Editing an antibody against an Actinomycetes zinc finger protein

The target was a zinc finger protein from Actinomycetes: MGSQRSLLKSLTAGVAGKKHYCKGNKRHVLLKGDRILVIKIERDSFHYCLDCGLKFIATARKDLAALETDLLATP

The starting antibody Fv, numbered sequentially along each chain, was: VH: EVQLVESGGGLVQPGGSLRLSCATSGFTFSKYDMSWVRQPPGKALEWLGFIRPKRYGGTTEYSASVKGRFSISRDNSQSILYLQMNTLRAEDSATYYCARDNLGGYDNDYWGQGTSVTVSS VL: DIVMTQSPSSLAVSAGEKVTMSCKSSQSLEEYGLGFLNIAWYQQKPGQSPKLLIYWADDRASGVPDRFTGSGSGTDFTLTINGVQAEDLAVYYCKQDSLLSTFGGGTKLELK

Predicted structure:
């Protein structure tokens, strides 16, 4: 498989190892075994519950579409 | 069709207790966080607290104005949300609404019609 | 506790005018630029229960007309009505949804 750089270097899908809280909203409880989105920034790791993770991904898709439009419109 | 119907409001003396019910239908009640909100006559909305689904421990959080006096509970088998109000004060007089918390967002996408509580001697 | 401050407390406009109302939070509703803007706007018509208009600062709820627009970030949030109609007479509330939710004091919209 050919090597290609990705804009998504610091994002992974994961599973919660213990009870803790979603970074997207403190109301969201993460239980052991829950699917999570993991975002790494420098030495910090941020965990999002499935619902927040999917919202983050949906927002990112919209932002990438807007960025692509802007790139194509610039001379 | 999502429906929420509050009941149990009425006249109560200061220091008294009252339990409100919120009967729900049209959605899988056990999957949703649920909230209570009140509105004194002619005044702003005031959020009171919420209760999590059993999957998340059924835990509750309360505003400072009611913490220690009010208790939120749920009956998932009957799809009923409850608000137990103790040590009532005149400032607790309001219309009380139950509301469903949107999955993942916590904005209140469905509201009941409200039930009136009057605390007076 | 996060305090939500709405302004103005009331305003009166003619049908067809553009209306802007403000909601300010006592602390940022963002974190590291990665958080969600957990703020919503509600409409309450006289004698009715509140109705969700806007969530996540700028997303319209289902069935809400395009004339309602939410915007803002950080601590400053705005609800705009482009071309006010008679059925828009209501009190408008913002609400932040951290661990403990809080409502603003409301903005009453009247038509002349």
């Amino acid at each position: 498989m050919g090597s290609q750089r990705s804009l998504l270097k610091s994002l992974t899908a994961g599973v919660a190892g213990k009870k803790h809280y979603c970074k997207g909203n403190k109301r969201h409880v993460l239980l052991k075994g829950d699917r999570i989105l993991v975002i790494k920034i420098e030495r910090d790791s941020f965990h999002y519950c499935l619902d927040c993770g999917l919202k983050f991904i949906a927002t990112a898709r919209k932002d990438l579409a807007a960025l692509e439009t802007d790139l194509l419109a610039t001379p | 069709e999502v429906q929420l119907v509050e009941s149990g409001g009425g006249l109560v003396q200061p220091g008294g207790s009252l339990r409100l019910s919120c009967a729900t239908s049209g959605f899988t009640f056990s999957k949703y966080d649920m909230s209570w909100v009140r509105q004194p006559p002619g005044k702003a909305l005031e959020w009171l607290g919420f209760i999590r689904p059993k999957r998340y421990g059924g835990t509750t959080e309360y505003s400072a104005s009611v913490k220690g006096r009010f208790s939120i509970s749920r009956d998932n088998s009957q799809s009923i949300l409850y608000l137990q109000m103790n040590t009532l004060r005149a400032e607790d007089s309001a219309t009380y609404y139950c509301a469903r918390d949107n999955l993942g967002g916590y904005d209140n996408d469905y509201w009941g019609q409200g039930t009136s509580v009057t605390v007076s001697s | 506790d996060i305090v939500m401050t709405q302004s103005p407390s009331s305003l009166a406009v003619s049908a067809g005018e553009k209306v802007t109302m403000s909601c300010k939070s006592s602390q940022s509703l963002e974190e590291y630029g990665l958080g969600f803007l957990n703020i919503a706007w509600y409409q309450q018509k006289p004698g009715q229960s509140p109705k969700l208009l806007i969530y996540w600062a700028d997303d319209r709820a289902s069935g809400v007309p395009d004339r309602f627009t939410g915007s803002g970030s950080g601590t400053d949030f705005t609800l705009t009505i482009n071309g006010v109609q008679a059925e828009d007479l209501a009190v408008y509330y913002c609400k932040q949804d951290s661990l403990l939710s809080t409502f603003g004091g409301g903005t009453k919209l009247e038509l002349k």

Every structure and binding outcome described here came from computation rather than experiment.

The first candidate carried light-chain D97L in CDR-L3. The aspartate's contacts were unknown, because the starting design could not be placed reliably on the target. With this edit, the start was outperformed in predicted binding, and the candidate became the baseline. L97 hydrogen-bonded to target N25 through its backbone, so shedding the aspartate's charge may have helped the loop settle.

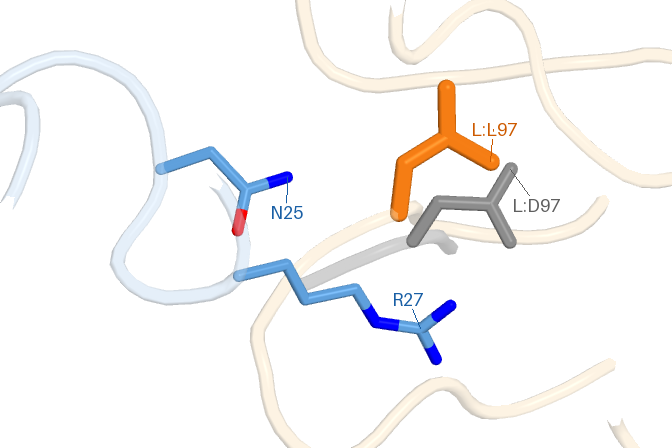
Light-chain D97L is shown near target N25 and R27, with the old side chain gray, the new one orange and target residues blue. Each close-up shows one of several predicted models, with close polar atoms joined by dashes; the description keeps to bonds found in a majority of the models.

The next candidate combined light-chain L34R and D59S. L34 had rested against target Y48 and F56, and D59 had formed a salt bridge with target K55. Predicted recognition was far poorer. No reliable pose remained. Putting charge on an aromatic patch and removing a salt bridge were both plausible causes.

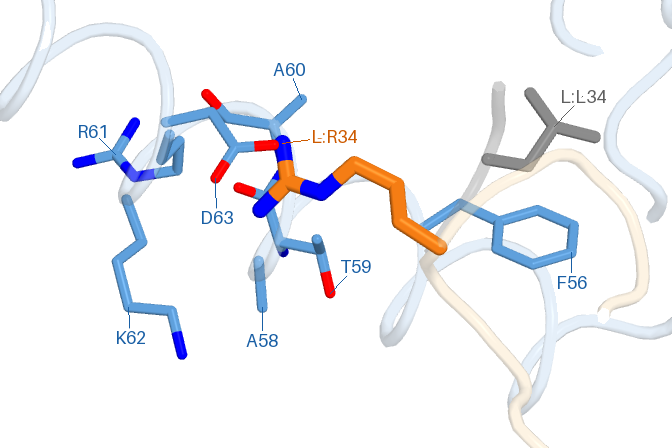
Light-chain L34R is overlaid on the earlier design's pose, near target F56, T59 and K62.

Heavy-chain R55W came with light-chain G35Y. The old residues had only grazed target L31 and K55, respectively. The pair seemed to hurt modelled binding severely, leaving no dependable pose. Either large ring might have crowded the interface, or the loop might have needed glycine's flexibility.

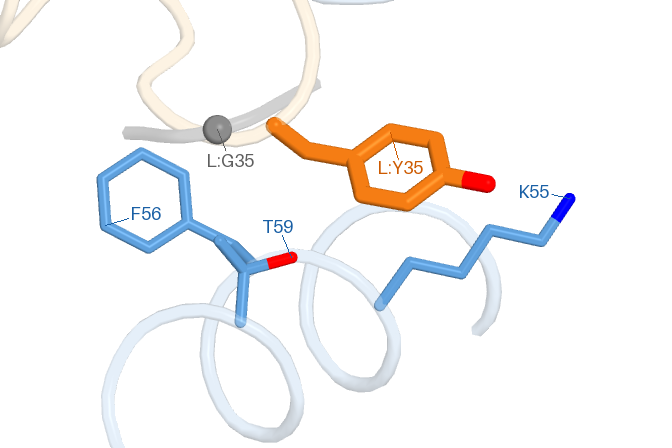
Light-chain G35Y is shown with target K55, F56 and T59.

Light-chain F36I replaced a CDR-L1 ring that lay against target G24, C52 and F56. It yielded a firmer predicted grip and became the baseline. Isoleucine kept only the C52 contact at this stage, so contacts alone did not explain the gain. A more compact hydrophobic group may have fitted better.

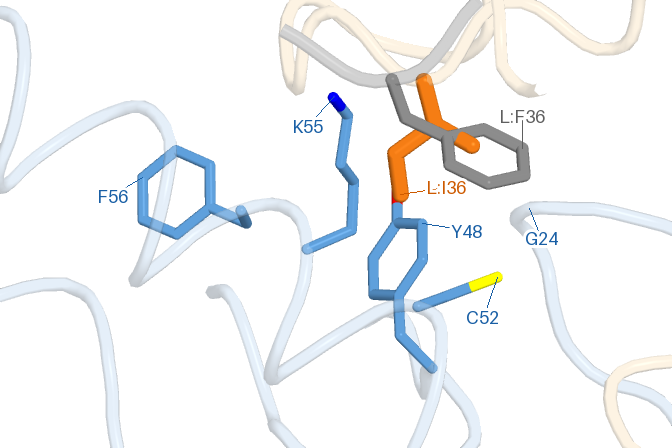
Light-chain F36I is shown with target G24, C52 and F56.

Light-chain S98G removed a side chain that lightly brushed target N25 and R27. The computed interaction was essentially unaffected, and the baseline stayed. Glycine made the same faint contacts, suggesting that the hydroxyl contributed little.

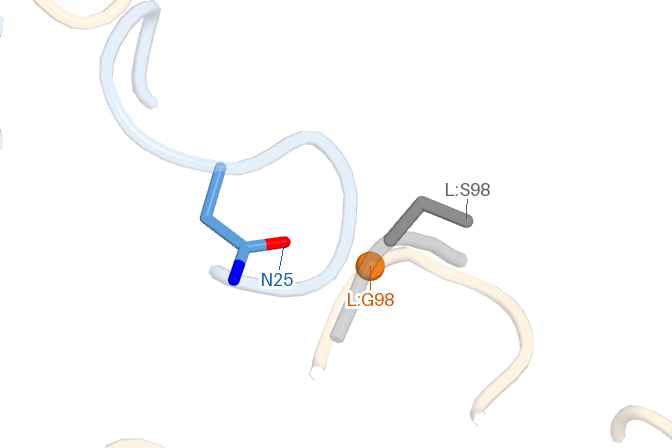
Light-chain S98G is shown beside target N25.

Heavy-chain Y56H was paired with light-chain G33E. The tyrosine had leaned on target V29 and L31, while the glycine had no consistent partner. This candidate surpassed the baseline as a predicted binder, and both edits were kept. H56 preserved the tyrosine's contacts, and E33 reached target I41 and F46, presumably using its nonpolar stem. Light-chain E31 gained a hydrogen bond to target Y48, while light-chain Y32 left target K23 and F46. Neither edit could be credited alone.

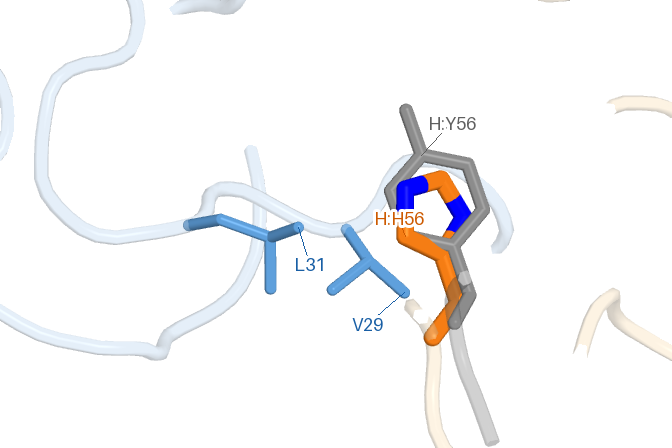
Heavy-chain Y56H is shown with target V29 and L31.

Heavy-chain D101E and G104D both lay in CDR-H3. D101 had formed a salt bridge with target R27, and the G104 backbone had hydrogen-bonded to target H28. Predicted recognition was intact but no better, so neither edit was kept. E101 retained the bridge, while D104 traded the hydrogen bond for contact with target D51. The longer acid apparently served R27 adequately.

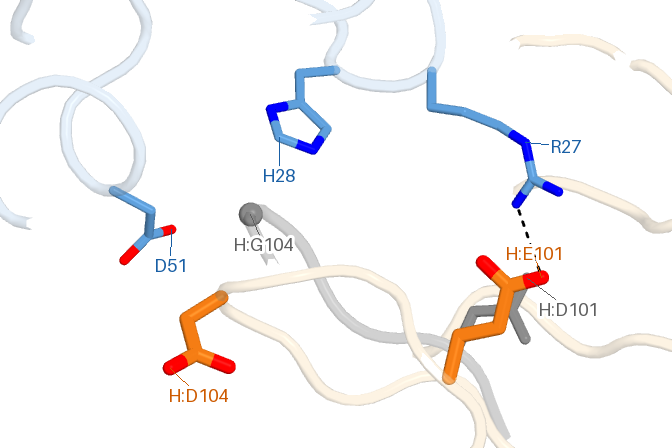
Heavy-chain D101E and G104D are shown with target R27, H28 and D51.

Light-chain L97F revisited the residue whose backbone bonded to target N25. It seemed not to matter for modelled binding and was set aside. The bond survived, although light-chain N38 lost its own to N25 and light-chain L99 gained contact with target K26. Either hydrophobic side chain apparently supported the backbone contact.

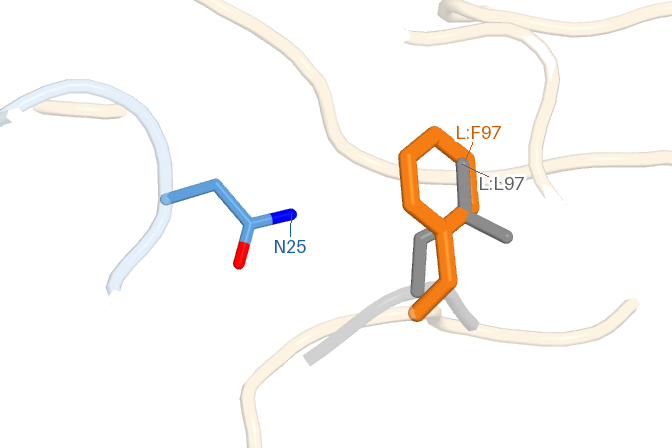
Light-chain L97F is shown beside target N25.

Light-chain Y32N changed a tyrosine that by then had no stable target contact. The candidate was predicted to grip more firmly and became the baseline. N32 nestled against target G24 and Y48. Neighbouring E33 took over a salt bridge to target K23 from light-chain E31, and the heavy-chain G105 backbone bonded to target H28. Removing an idle ring probably let CDR-L1 sit more snugly.

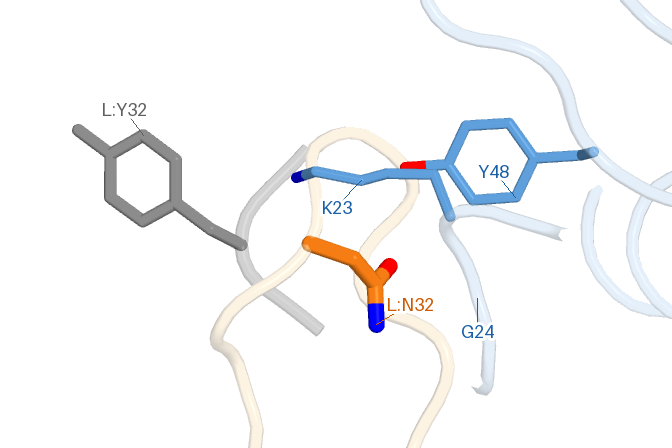
Light-chain Y32N is shown with target K23, G24 and Y48.

Heavy-chain D101Y replaced the acid paired with target R27. The predicted interaction suffered, and the edit was dropped. Tyrosine lay against R27 and heavy-chain D33 formed a substitute bridge, but light-chain S98 and S101 lost their hydrogen bonds to the arginine. An acid at position 101 seemed to hold R27 where its other partners could reach it.

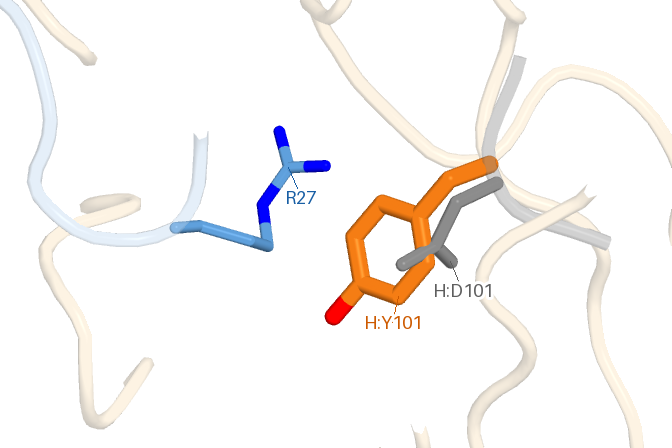
Heavy-chain D101Y is shown beside target R27.

Light-chain I36V trimmed a side chain that now touched target C52, K55 and F56. The baseline remained the better predicted binder. Valine reached only C52, and the light-chain L34 backbone lost its bond to target Y48. With phenylalanine also inferior, this site appeared to prefer isoleucine's intermediate size.

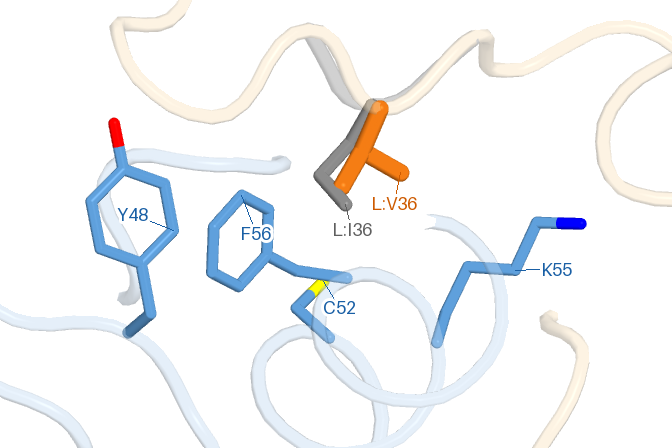
Light-chain I36V is shown with target Y48, C52, K55 and F56.

Heavy-chain G105L was combined with light-chain L34W. G105 had bonded through its backbone to target H28, while L34 had a backbone bond to target Y48 and lay against Y48 and F56. Predicted recognition was much poorer. L105 merely skimmed target H28 and D51, and W34 shifted to target I39 and I41. Light-chain N32 lost its contacts, and E33 its packing against target K23. Added bulk probably displaced the loops, though either edit could have been responsible.

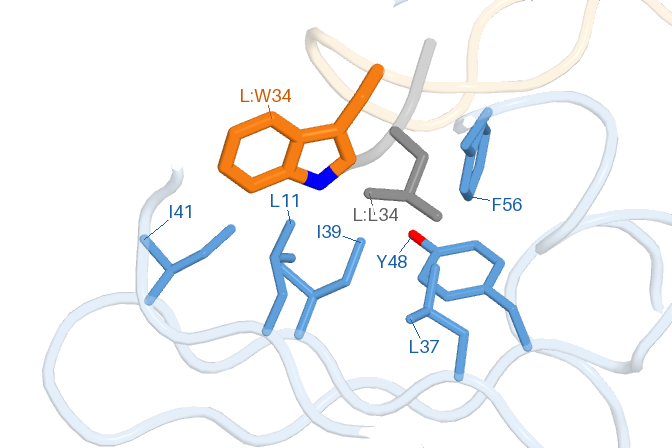
Light-chain L34W is shown with target I39, I41, Y48 and F56.

Light-chain W56D removed a CDR-L2 ring that covered target D51, C52 and K55. It seemed to hurt modelled binding and was discarded. Aspartate touched only K55, and light-chain I36 lost target K55 and F56. A small acid apparently could not replace a broad ring on this helix, even beside a lysine.

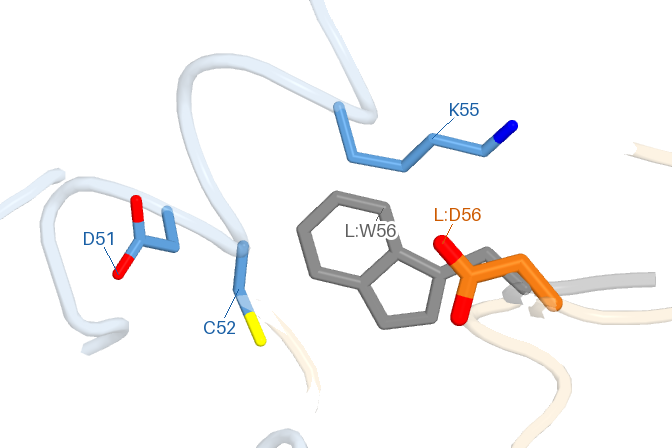
Light-chain W56D is shown with target D51, C52 and K55.

Light-chain N32S and L34S shrank two residues that touched target Y48, along with G24 and F56, respectively. The candidate was predicted to grip about as firmly, and the baseline stayed. S32 only grazed target K23, but S34 kept its backbone bond and contact with Y48, and light-chain E31 reclaimed the K23 bridge from E33. The loop seemed able to compensate for smaller residues.

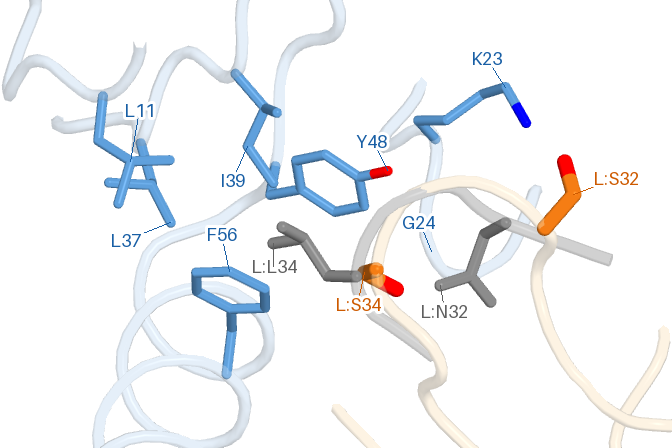
Light-chain N32S and L34S are shown with target K23, G24, Y48 and F56.

Light-chain S98T altered a residue whose backbone now bonded to target R27. The computed interaction was largely unaffected, and the edit was not kept. Threonine just brushed target N25 and R27, and heavy-chain G105 lost its bond to target H28, suggesting that neither bond was essential.

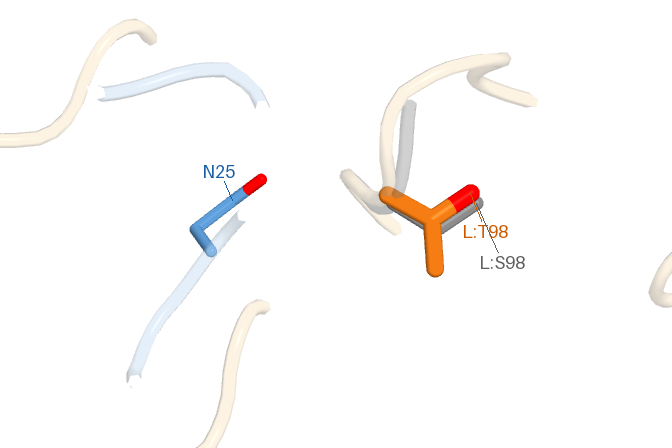
Light-chain S98T is shown beside target N25.

Heavy-chain R55K exchanged a CDR-H2 residue in glancing contact with target L31. The candidate matched the baseline in predicted binding without replacing it. Lysine touched L31 just as lightly, as might be expected of a similar side chain at the rim.

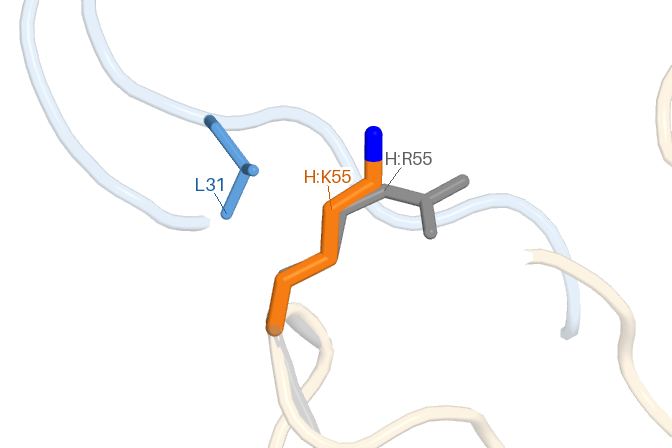
Heavy-chain R55K is shown beside target L31.

Light-chain S98A removed the hydroxyl from the serine whose backbone bonded to target R27. Predicted recognition was intact, and the baseline stayed. Alanine kept the bond, consistent with this position accepting various small residues.

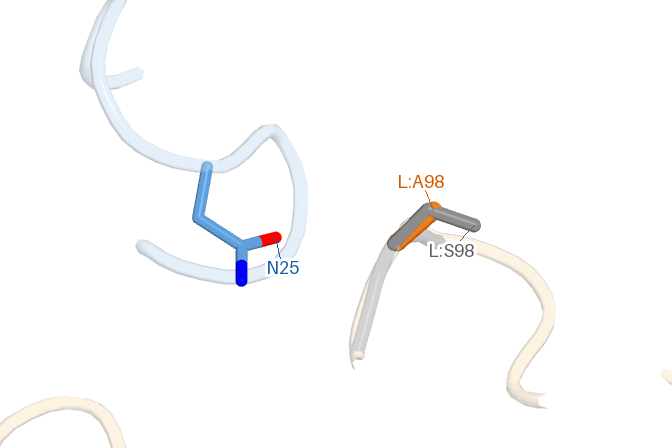
Light-chain S98A is shown beside target N25.

Heavy-chain G104Y added a ring where glycine had scarcely reached target H28 and D51. It seemed not to matter for modelled binding and was left out. Tyrosine lay against target H28, C49 and D51, so there was apparently room, but the extra contact brought no clear benefit.

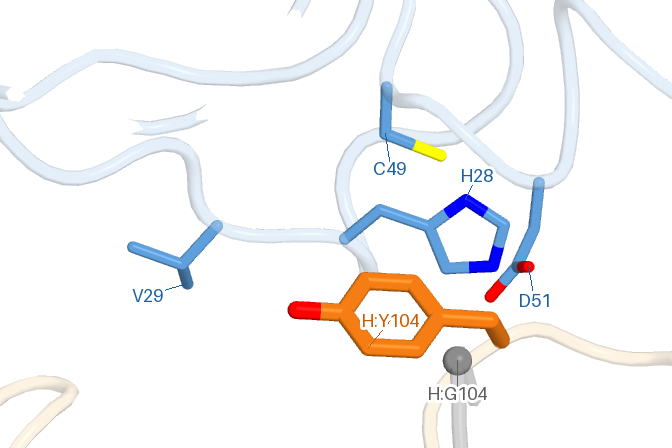
Heavy-chain G104Y is shown with target H28, C49 and D51.

The best design was therefore the baseline reached with light-chain Y32N, which also carried light-chain G33E, F36I and D97L and heavy-chain Y56H. It had a confidently modelled interface and far better predicted binding than the start.

Its sequence was: VH: EVQLVESGGGLVQPGGSLRLSCATSGFTFSKYDMSWVRQPPGKALEWLGFIRPKRHGGTTEYSASVKGRFSISRDNSQSILYLQMNTLRAEDSATYYCARDNLGGYDNDYWGQGTSVTVSS VL: DIVMTQSPSSLAVSAGEKVTMSCKSSQSLEENELGILNIAWYQQKPGQSPKLLIYWADDRASGVPDRFTGSGSGTDFTLTINGVQAEDLAVYYCKQLSLLSTFGGGTKLELK

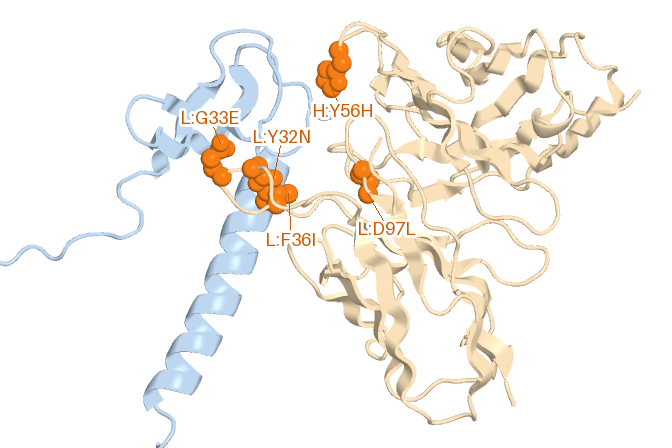
The final complex is shown with the target pale blue, the binder pale orange and side chains differing from the start as orange spheres.

Around the target's G24 to R27 loop, the predictions favored an acid at heavy-chain 101 to pair with R27, and leucine or phenylalanine at light-chain 97, whose backbone met N25. On the helix bearing target C52, K55 and F56, they favored light-chain I36 and W56, with light-chain D58 and D59 bridging to K55. Near target K23 and Y48, they favored a small polar residue at light-chain 32, a backbone bond from position 34 and a nearby glutamate for K23. Light-chain 98 and heavy-chain 104 tolerated the substitutions tried without gain.

The predictions argued against replacing the heavy-chain 101 acid with a ring, swapping light-chain W56 for a small acid, or moving light-chain 36 to valine or phenylalanine. Large residues at light-chain 34 or 35 also warranted caution, although each appeared in a steep predicted loss only alongside another edit.